Side-chain changes in a minibinder for an Alcaligenaceae protein

The target was a phospholipase/carboxylesterase/thioesterase domain-containing protein from Alcaligenaceae.

Target sequence: MAKFVINKKYLPKERAGAGQLFIILSRTAKAEDIEAADEVLKVLSARFPFATLINSSLLDASPLEGQSETEQQSWLDSIQPVWLNFIRQQQSEFQVADAATALVGVGELGALVLELAKQQAPVAGRLIAFGSRFVNLPEVPVSLDQTLHLFHAASDAEVDAKHSHIAQMAIDNLEGDCTIDLVQGIDDSLDPALITQMRVRLETCIPLRILREVQEAAGK

Starting minibinder, 65 residues: MEEKVKIFRDKYLRLAREQAPDYEKRAIDIIYELAGQFPSQEDKIELIKRAYEVVKDIQKIRIVE

Modelled complex:
Amino acid sequence: MAKFVINKKYLPKERAGAGQLFIILSRTAKAEDIEAADEVLKVLSARFPFATLINSSLLDASPLEGQSETEQQSWLDSIQPVWLNFIRQQQSEFQVADAATALVGVGELGALVLELAKQQAPVAGRLIAFGSRFVNLPEVPVSLDQTLHLFHAASDAEVDAKHSHIAQMAIDNLEGDCTIDLVQGIDDSLDPALITQMRVRLETCIPLRILREVQEAAGK
Amino acid sequence: MEEKVKIFRDKYLRLAREQAPDYEKRAIDIIYELAGQFPSQEDKIELIKRAYEVVKDIQKIRIVE
């Protein structure tokens, strides 16, 4: 039976008001992938000193490779309640709201993070994915209460970079907020250049819901 | 109107290129500054709408060498 585990937990360096929560799901449960996920959290910790950061893995990972899209989607549907429960447990333990939660996925397993964009009530304010794809694209409007950030190595051999473009177009057509950062000359979904680009994106992106609020205030 | 939208676009691109601190607040401050130069509420609303589209269009995709 699939089980989510916490590999490492980083408490906030300082407590001030409402906190923030980052949960990364490593590519696999192997030590090297857990360590690579920790590199993402080190960058986030430096930028968000009030955040709790959780390195997590799925122990009995799905064999998404080689399965039909129907079989992959069926597996995602079956695991989603367990994944949601794990996320809710962390949000409850650290008293962090959905809007202050960010979820990070890596590789094919990052489909678990992207799938949450289909929830009518968002689970997190940010869904971040490195080298990932939707198994099936969303088909209903995507809430602006969440922002999707997609990062891709241009030569990624595991998940083709075209899938980030496909996802961005689909989310945009469904009135959602999705950005892509594509880095040329690399093939690893967690290349340091991509992790750097995540920092740059988070520092220089205006979530569309913020701009919508400015429009609404002016229009009233 | 078109002149102020161009000014916003140029300033926004500069902020993004320089990775300016407080990027979100500074971009919003520029929007309000330019909108404030219009006497009519209708023109203020139009500028803010145009700025929203500028930000949305520019920030959706970044390609890094």
């Amino acid at each position: 039976m699939a089980k989510f585990v916490i590999n490492k937990k980083y408490l906030p360096k300082e407590r001030a008001g409402a906190g923030q929560l980052f949960i990364i799901l490593s590519r696999t449960a192997k030590a090297e992938d857990i360590e690579a996920a920790d590199e993402v959290l080190k960058v986030l910790s430096a930028r968000f000193p009030f955040a709790t950061l959780i390195n997590s893995s799925l122990l009995d990972a799905s064999p998404l490779e080689g399965q039909s899209e129907t079989e992959q989607q069926s597996w995602l549907d079956s695991i989603q309640p367990v994944w949601l429960n794990f996320i809710r447990q962390q949000q409850s333990e650290f008293q962090v709201a959905d809007a202050a939660t960010a979820l990070v996925g890596v590789g094919e397993l990052g489909a678990l993070v992207l799938e949450l964009a289909k929830q009518q009530a968002p689970v997190a304010g940010r869904l971040i994915a490195f080298g990932s794809r939707f198994v099936n694209l969303p088909e209903v409007p995507v809430s602006l209460d969440q922002t999707l950030h997609l990062f891709h190595a241009a030569s990624d051999a595991e998940v083709d970079a075209k899938h980030s473009h496909i996802a961005q177009m689909a989310i945009d057509n469904l009135e959602g907020d999705c950005t892509i950062d594509l880095v040329q000359g690399i093939d690893d979904s967690l290349d340091p250049a991509l992790i750097t680009q995540m920092r740059v994106r988070l520092e220089t992106c205006i979530p569309l819901r913020i701009l919508r609020e400015v429009q609404e205030a002016a229009g009233k | 109107m078109e002149e102020k939208v161009k000014i916003f676009r140029d300033k926004y691109l500069r902020l993004a290129r320089e990775q300016a601190p407080d990027y979100e607040k500074r971009a919003i401050d520029i929007i309000y500054e330019l909108a404030g130069q219009f006497p009519s509420q209708e023109d203020k609303i139009e500028l803010i709408k145009r700025a929203y589209e500028v930000v949305k269009d520019i920030q959706k995709i970044r390609i890094v060498e």

All structures and binding effects described here were predicted by a model, and experiments might tell a different story.

The starting sequence served as the first working design. The first mutant was I63K, in the binder's strand, where isoleucine lay against the target's Q184. It was inferior by the score and was dropped. The lysine touched the target's L182 instead. Isoleucine branches close to the backbone, which suits strands, so lysine may have supported this segment less well.

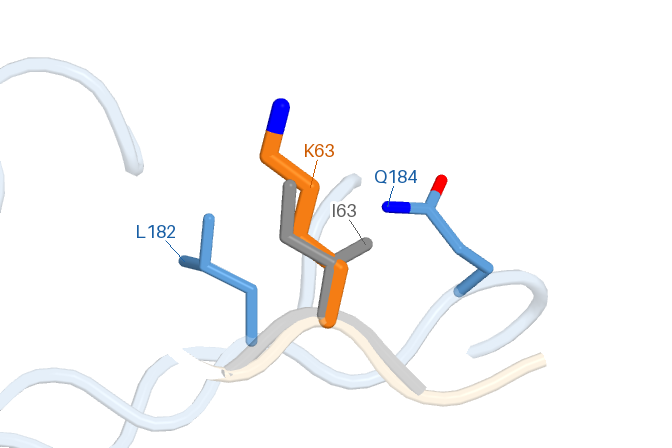
I63K with target residues L182 and Q184, showing the old side chain in gray, the new one in orange and the target's residues in blue. These views use one predicted model apiece and draw its polar contacts as dashes; some don't hold up in repeat predictions, and the text doesn't count them.

Q59V changed a glutamine near the end of the binder's third helix. Its backbone hydrogen-bonded to the target's R201, and its side chain to the backbone of the target's I206. By the score, the mutant was far inferior, and the binder could no longer be placed reliably on the target. Valine's side chain cannot form hydrogen bonds, so a lost anchor was a plausible cause.

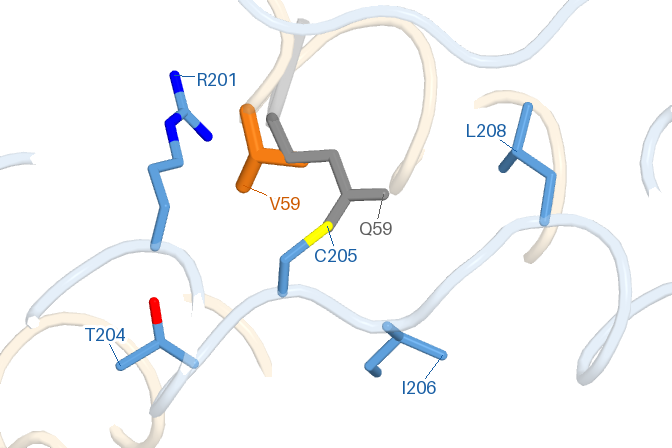
Q59V with target residues R201, T204, C205, I206 and L208.

Q59L replaced the same hydrogen-bonding glutamine with leucine, which is closer in size and more comfortable in a helix. This mutant was also far inferior, with no trustworthy model of the complex. That pointed to the missing amide more than to valine's shape, and Q59 stayed.

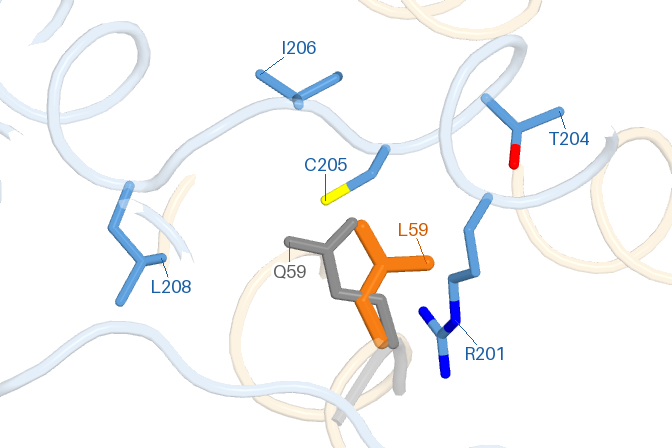
Q59L with target residues R201, T204, C205, I206 and L208.

Y32F removed the hydroxyl from a tyrosine in the binder's second helix that rested on the target's V214. The result was inferior by the score. Phenylalanine still met V214, but the binder's Q19 and Y23 lost touch with the target's T204 and I206, respectively, and the binder's R62 lost its hydrogen bond to the T204 backbone. How the hydroxyl influenced those contacts was unclear.

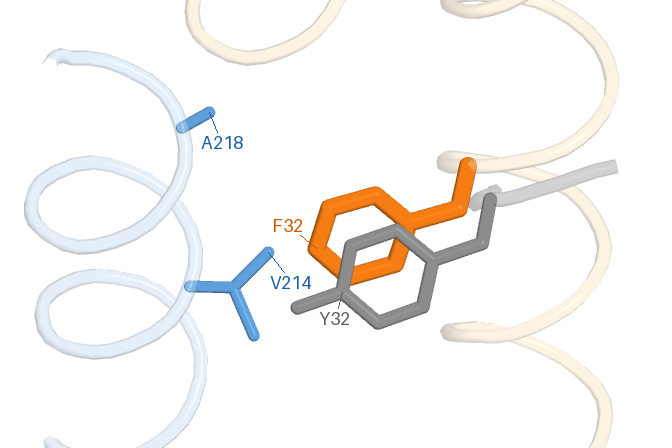
Y32F beside the target's V214 and A218.

I48N put a small polar residue in the third helix, where isoleucine had touched the target's V214 and Q215. This mutant was superior by the score and became the working design. The asparagine sat against the target's Q215 and A218. Elsewhere, the binder's Y23 gained a hydrogen bond to the backbone of target T204 and its I63 reached target L182, while its I45 left A218. Asparagine may have suited the polar Q215 better, or allowed the helix to settle differently.

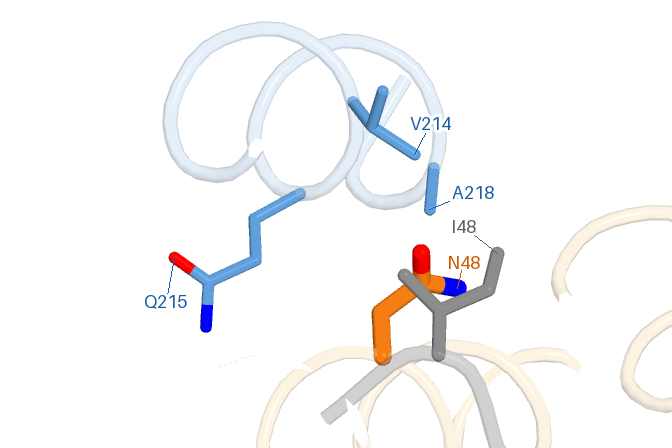
I48N with target residues V214, Q215 and A218.

With N48 in place, E65N neutralized the side chain of the binder's C-terminal residue, which only grazed the target's Q184. The score was essentially unchanged, and glutamate stayed. Asparagine was just as peripheral, probably explaining the indifference, although the binder's Q19 picked up a contact with the target's V200.

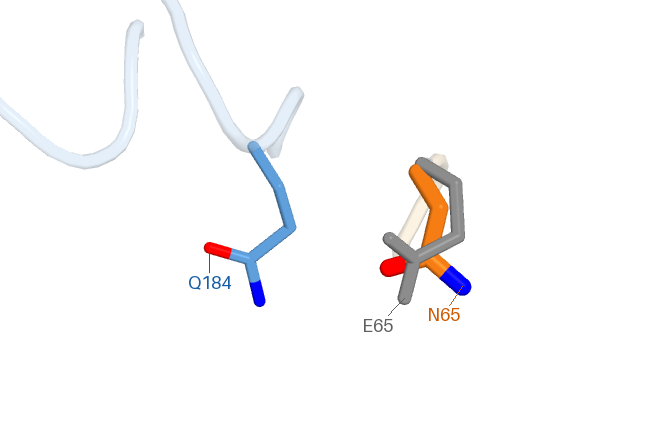
E65N beside the target's Q184.

Y52N shortened a third-helix tyrosine that lay across the target's L208, L211 and Q215. It proved inferior to the working design. The asparagine still touched L211 and made hydrogen bonds to its backbone and to Q215, but the binder's Q19 and Y23 lost contacts around the target's T204 and C205. The new hydrogen bonds apparently could not replace a broad ring covering leucines.

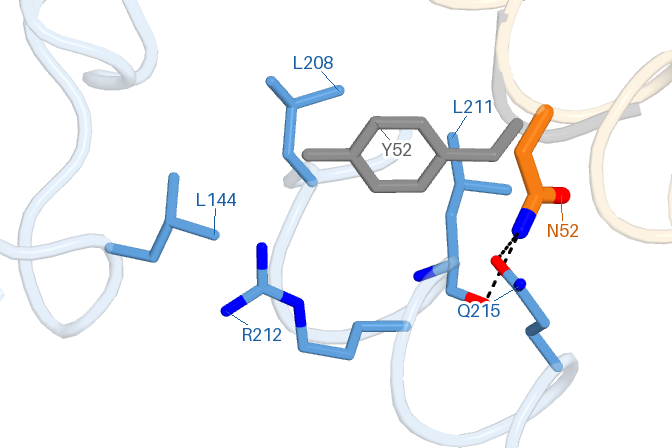
Y52N with target residues L208, L211, R212 and Q215.

Y32K placed a flexible, charged side chain where tyrosine met the target's V214. The mutant was level by the score and was not kept. Lysine found no lasting partner, while the binder's Y52 gained a hydrogen bond to the target's R212. The ring's contact with V214 thus seemed dispensable, leaving the cost of Y32F unexplained.

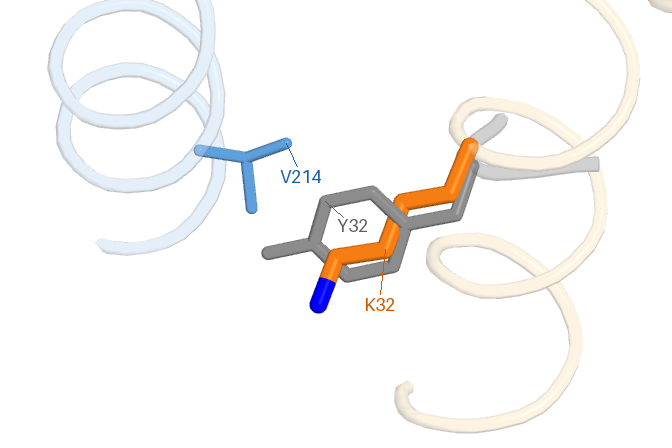
Y32K beside the target's V214.

Q19M altered a binder loop residue that leaned on the target's T204. By the score it was inferior. Methionine touched the target's V200 instead, suggesting that this nonpolar contact was a poor trade for a polar glutamine next to the threonine.

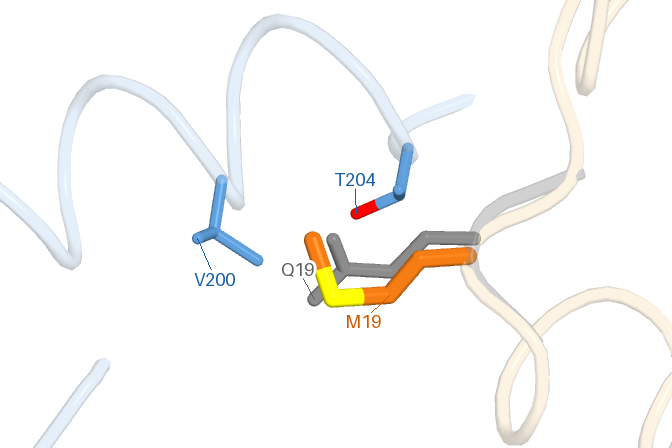
Q19M with target residues V200 and T204.

Q41L replaced a third-helix glutamine that hydrogen-bonded to the backbone of the target's A218. The mutant scored about the same, so Q41 remained. Leucine could not make that bond and only brushed A218. A hydrogen bond at the edge of an interface competes with water, which may be why this one counted for little.

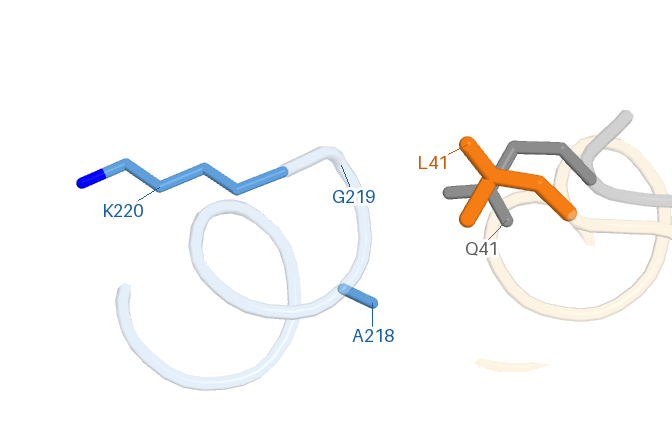
Q41L with target residues A218, G219 and K220.

V64A trimmed a strand residue that touched the target's V183 and Q197 and paired, backbone to backbone, with its L182 and Q184. The outcome was a near tie, and valine was retained. Alanine gave up the side-chain contacts but preserved the hydrogen bonds, so the backbone probably did most of the work here.

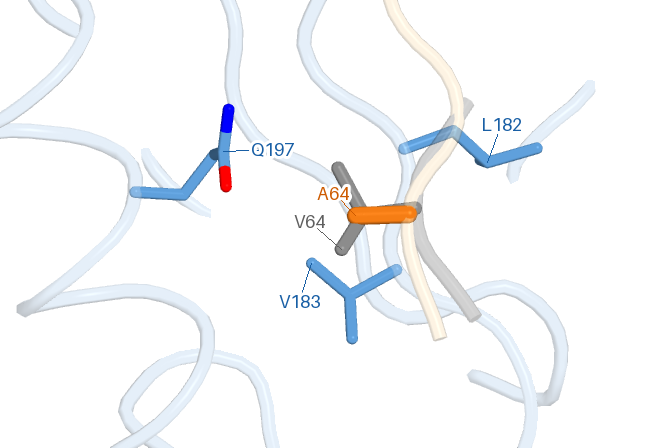
V64A with target residues L182, V183 and Q197.

K60Y changed the end of the third helix, where lysine lay against the target's Q168 and shared a backbone hydrogen bond with its I180. The mutant was far inferior by the score, and no dependable bound arrangement emerged. A bulky ring may have fitted poorly where the strand pairing began, and the positive charge near the target's D172 may have been missed.

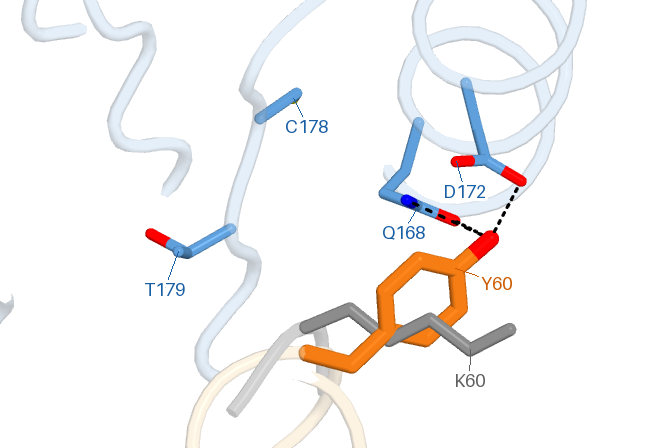
K60Y with target residues Q168, D172, C178 and T179.

I28F enlarged a second-helix isoleucine that touched the target's V214. It came out far inferior, even though phenylalanine reached the target's I206, I210 and L211 as well as V214. The binder's Q19 also met target V200, and its K60 formed a salt bridge with target D172, while its Y32 and V55 lost V214 and I206, respectively. The ring may have crowded its neighbours, in which case the wider contact concealed a poorer fit.

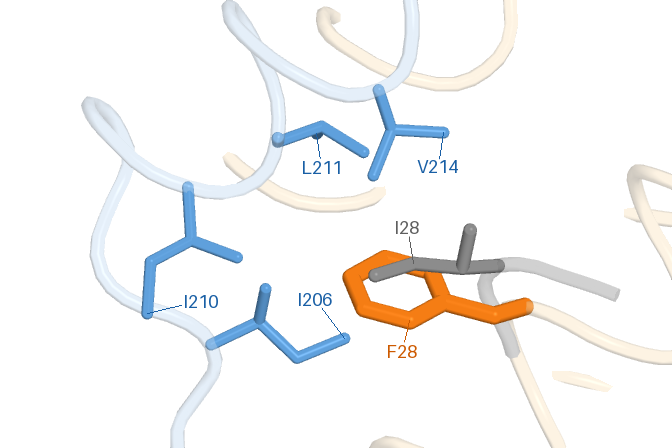
I28F with target residues I206, I210, L211 and V214.

Y23F took the hydroxyl off a second-helix tyrosine that lay along the target's T204, C205 and I206 and hydrogen-bonded to the T204 backbone. By the score this mutant was far superior, and it became the working design, carrying I48N with it. The ring kept its packing without the hydrogen bond. The binder's Q19 gained target V200, its K60 formed a salt bridge with target D172, and its V55 lost I206. Those same shifts had accompanied I28F, so they could hardly explain the gain alone. Perhaps the hydroxyl's bond had not repaid the cost of shedding water, and a plain ring sat more easily against this target loop.

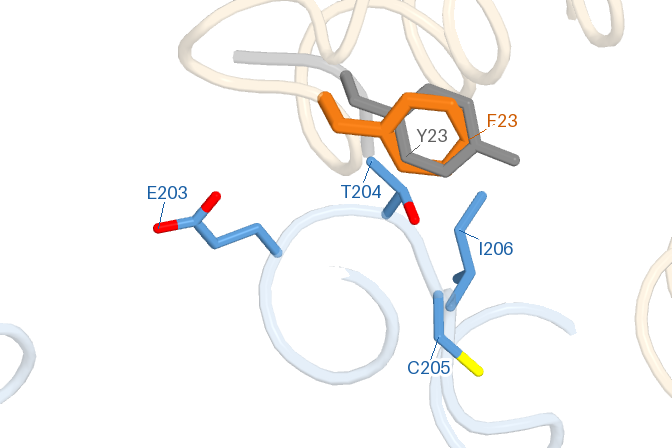
Y23F with target residues E203, T204, C205 and I206.

E65N was then tried alongside F23, with the terminal glutamate still skimming the target's Q184. Again the score hardly moved, and the change was left out. Asparagine made equally faint contact, consistent with a position that contributed little.

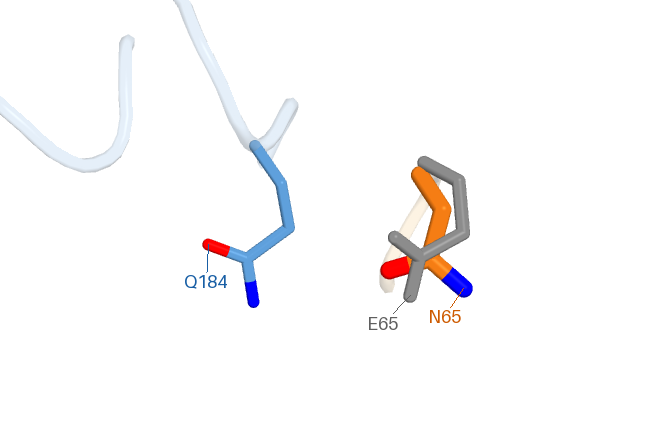
E65N with target residue Q184.

Q59F put an aromatic ring in place of the glutamine that hydrogen-bonded to the target's R201 and I206 and now also touched its C205. The mutant was far inferior by the score, and its position on the target was uncertain. Small, medium and large nonpolar residues had all fared alike, which suggested that the side-chain bond to the I206 backbone was what mattered.

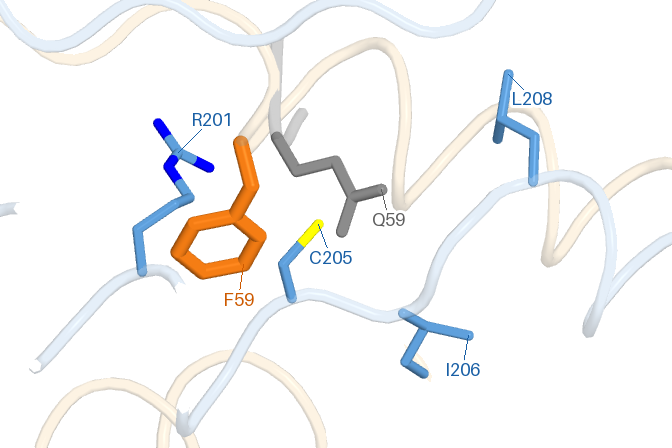
Q59F with target residues R201, C205, I206 and L208.

Y32K was also repeated alongside F23, replacing the tyrosine that rested on the target's V214. It was comparable to the working design and was not adopted. Lysine again made no persistent contact, and the binder's F23 lost touch with the target's C205. Neither loss appeared to matter much.

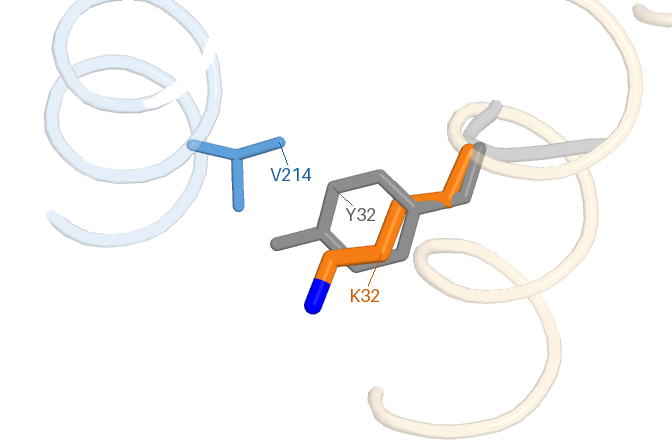
Y32K with target residue V214.

The best design overall was I48N+Y23F, which was far superior to the start by the score and had a confidently predicted interface.

Final sequence: MEEKVKIFRDKYLRLAREQAPDFEKRAIDIIYELAGQFPSQEDKIELNKRAYEVVKDIQKIRIVE

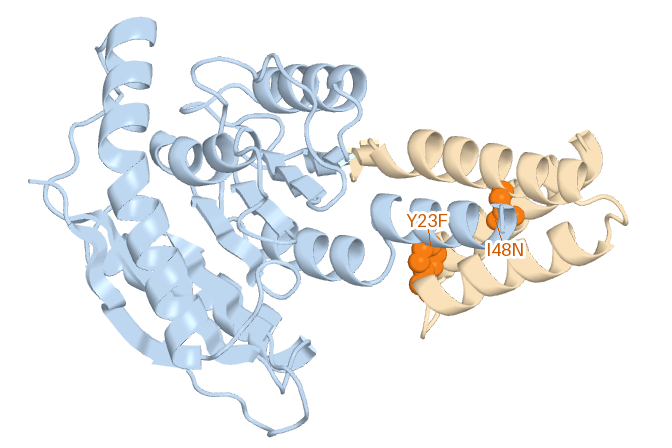
The whole final complex, with the target in pale blue, the binder in pale orange and the side chains changed by I48N+Y23F as orange spheres.

For this target, the predictions favored a binder that paired a short strand with the target's I180 to Q184 and covered the neighbouring loop and helix. Leading into that strand, the binder's Q59 and K60 appeared central: a glutamine to hydrogen-bond with the backbone of target I206, and a lysine near target Q168 and D172. Within the binder's strand, isoleucine was preferred to lysine at 63, while backbone pairing seemed sufficient at 64.

On the binder's helices, the predictions favored phenylalanine at 23 against target T204 to I206, tyrosine at 52 over target L208 and L211, asparagine at 48 beside target Q215 and A218, and the more compact isoleucine at 28. They tolerated leucine at binder position 41, asparagine at 65 and lysine at 32, but disfavored phenylalanine at 32, methionine at 19 and asparagine at 52. The changes they most strongly argued against were a nonpolar residue at 59, tyrosine at 60 and phenylalanine at 28.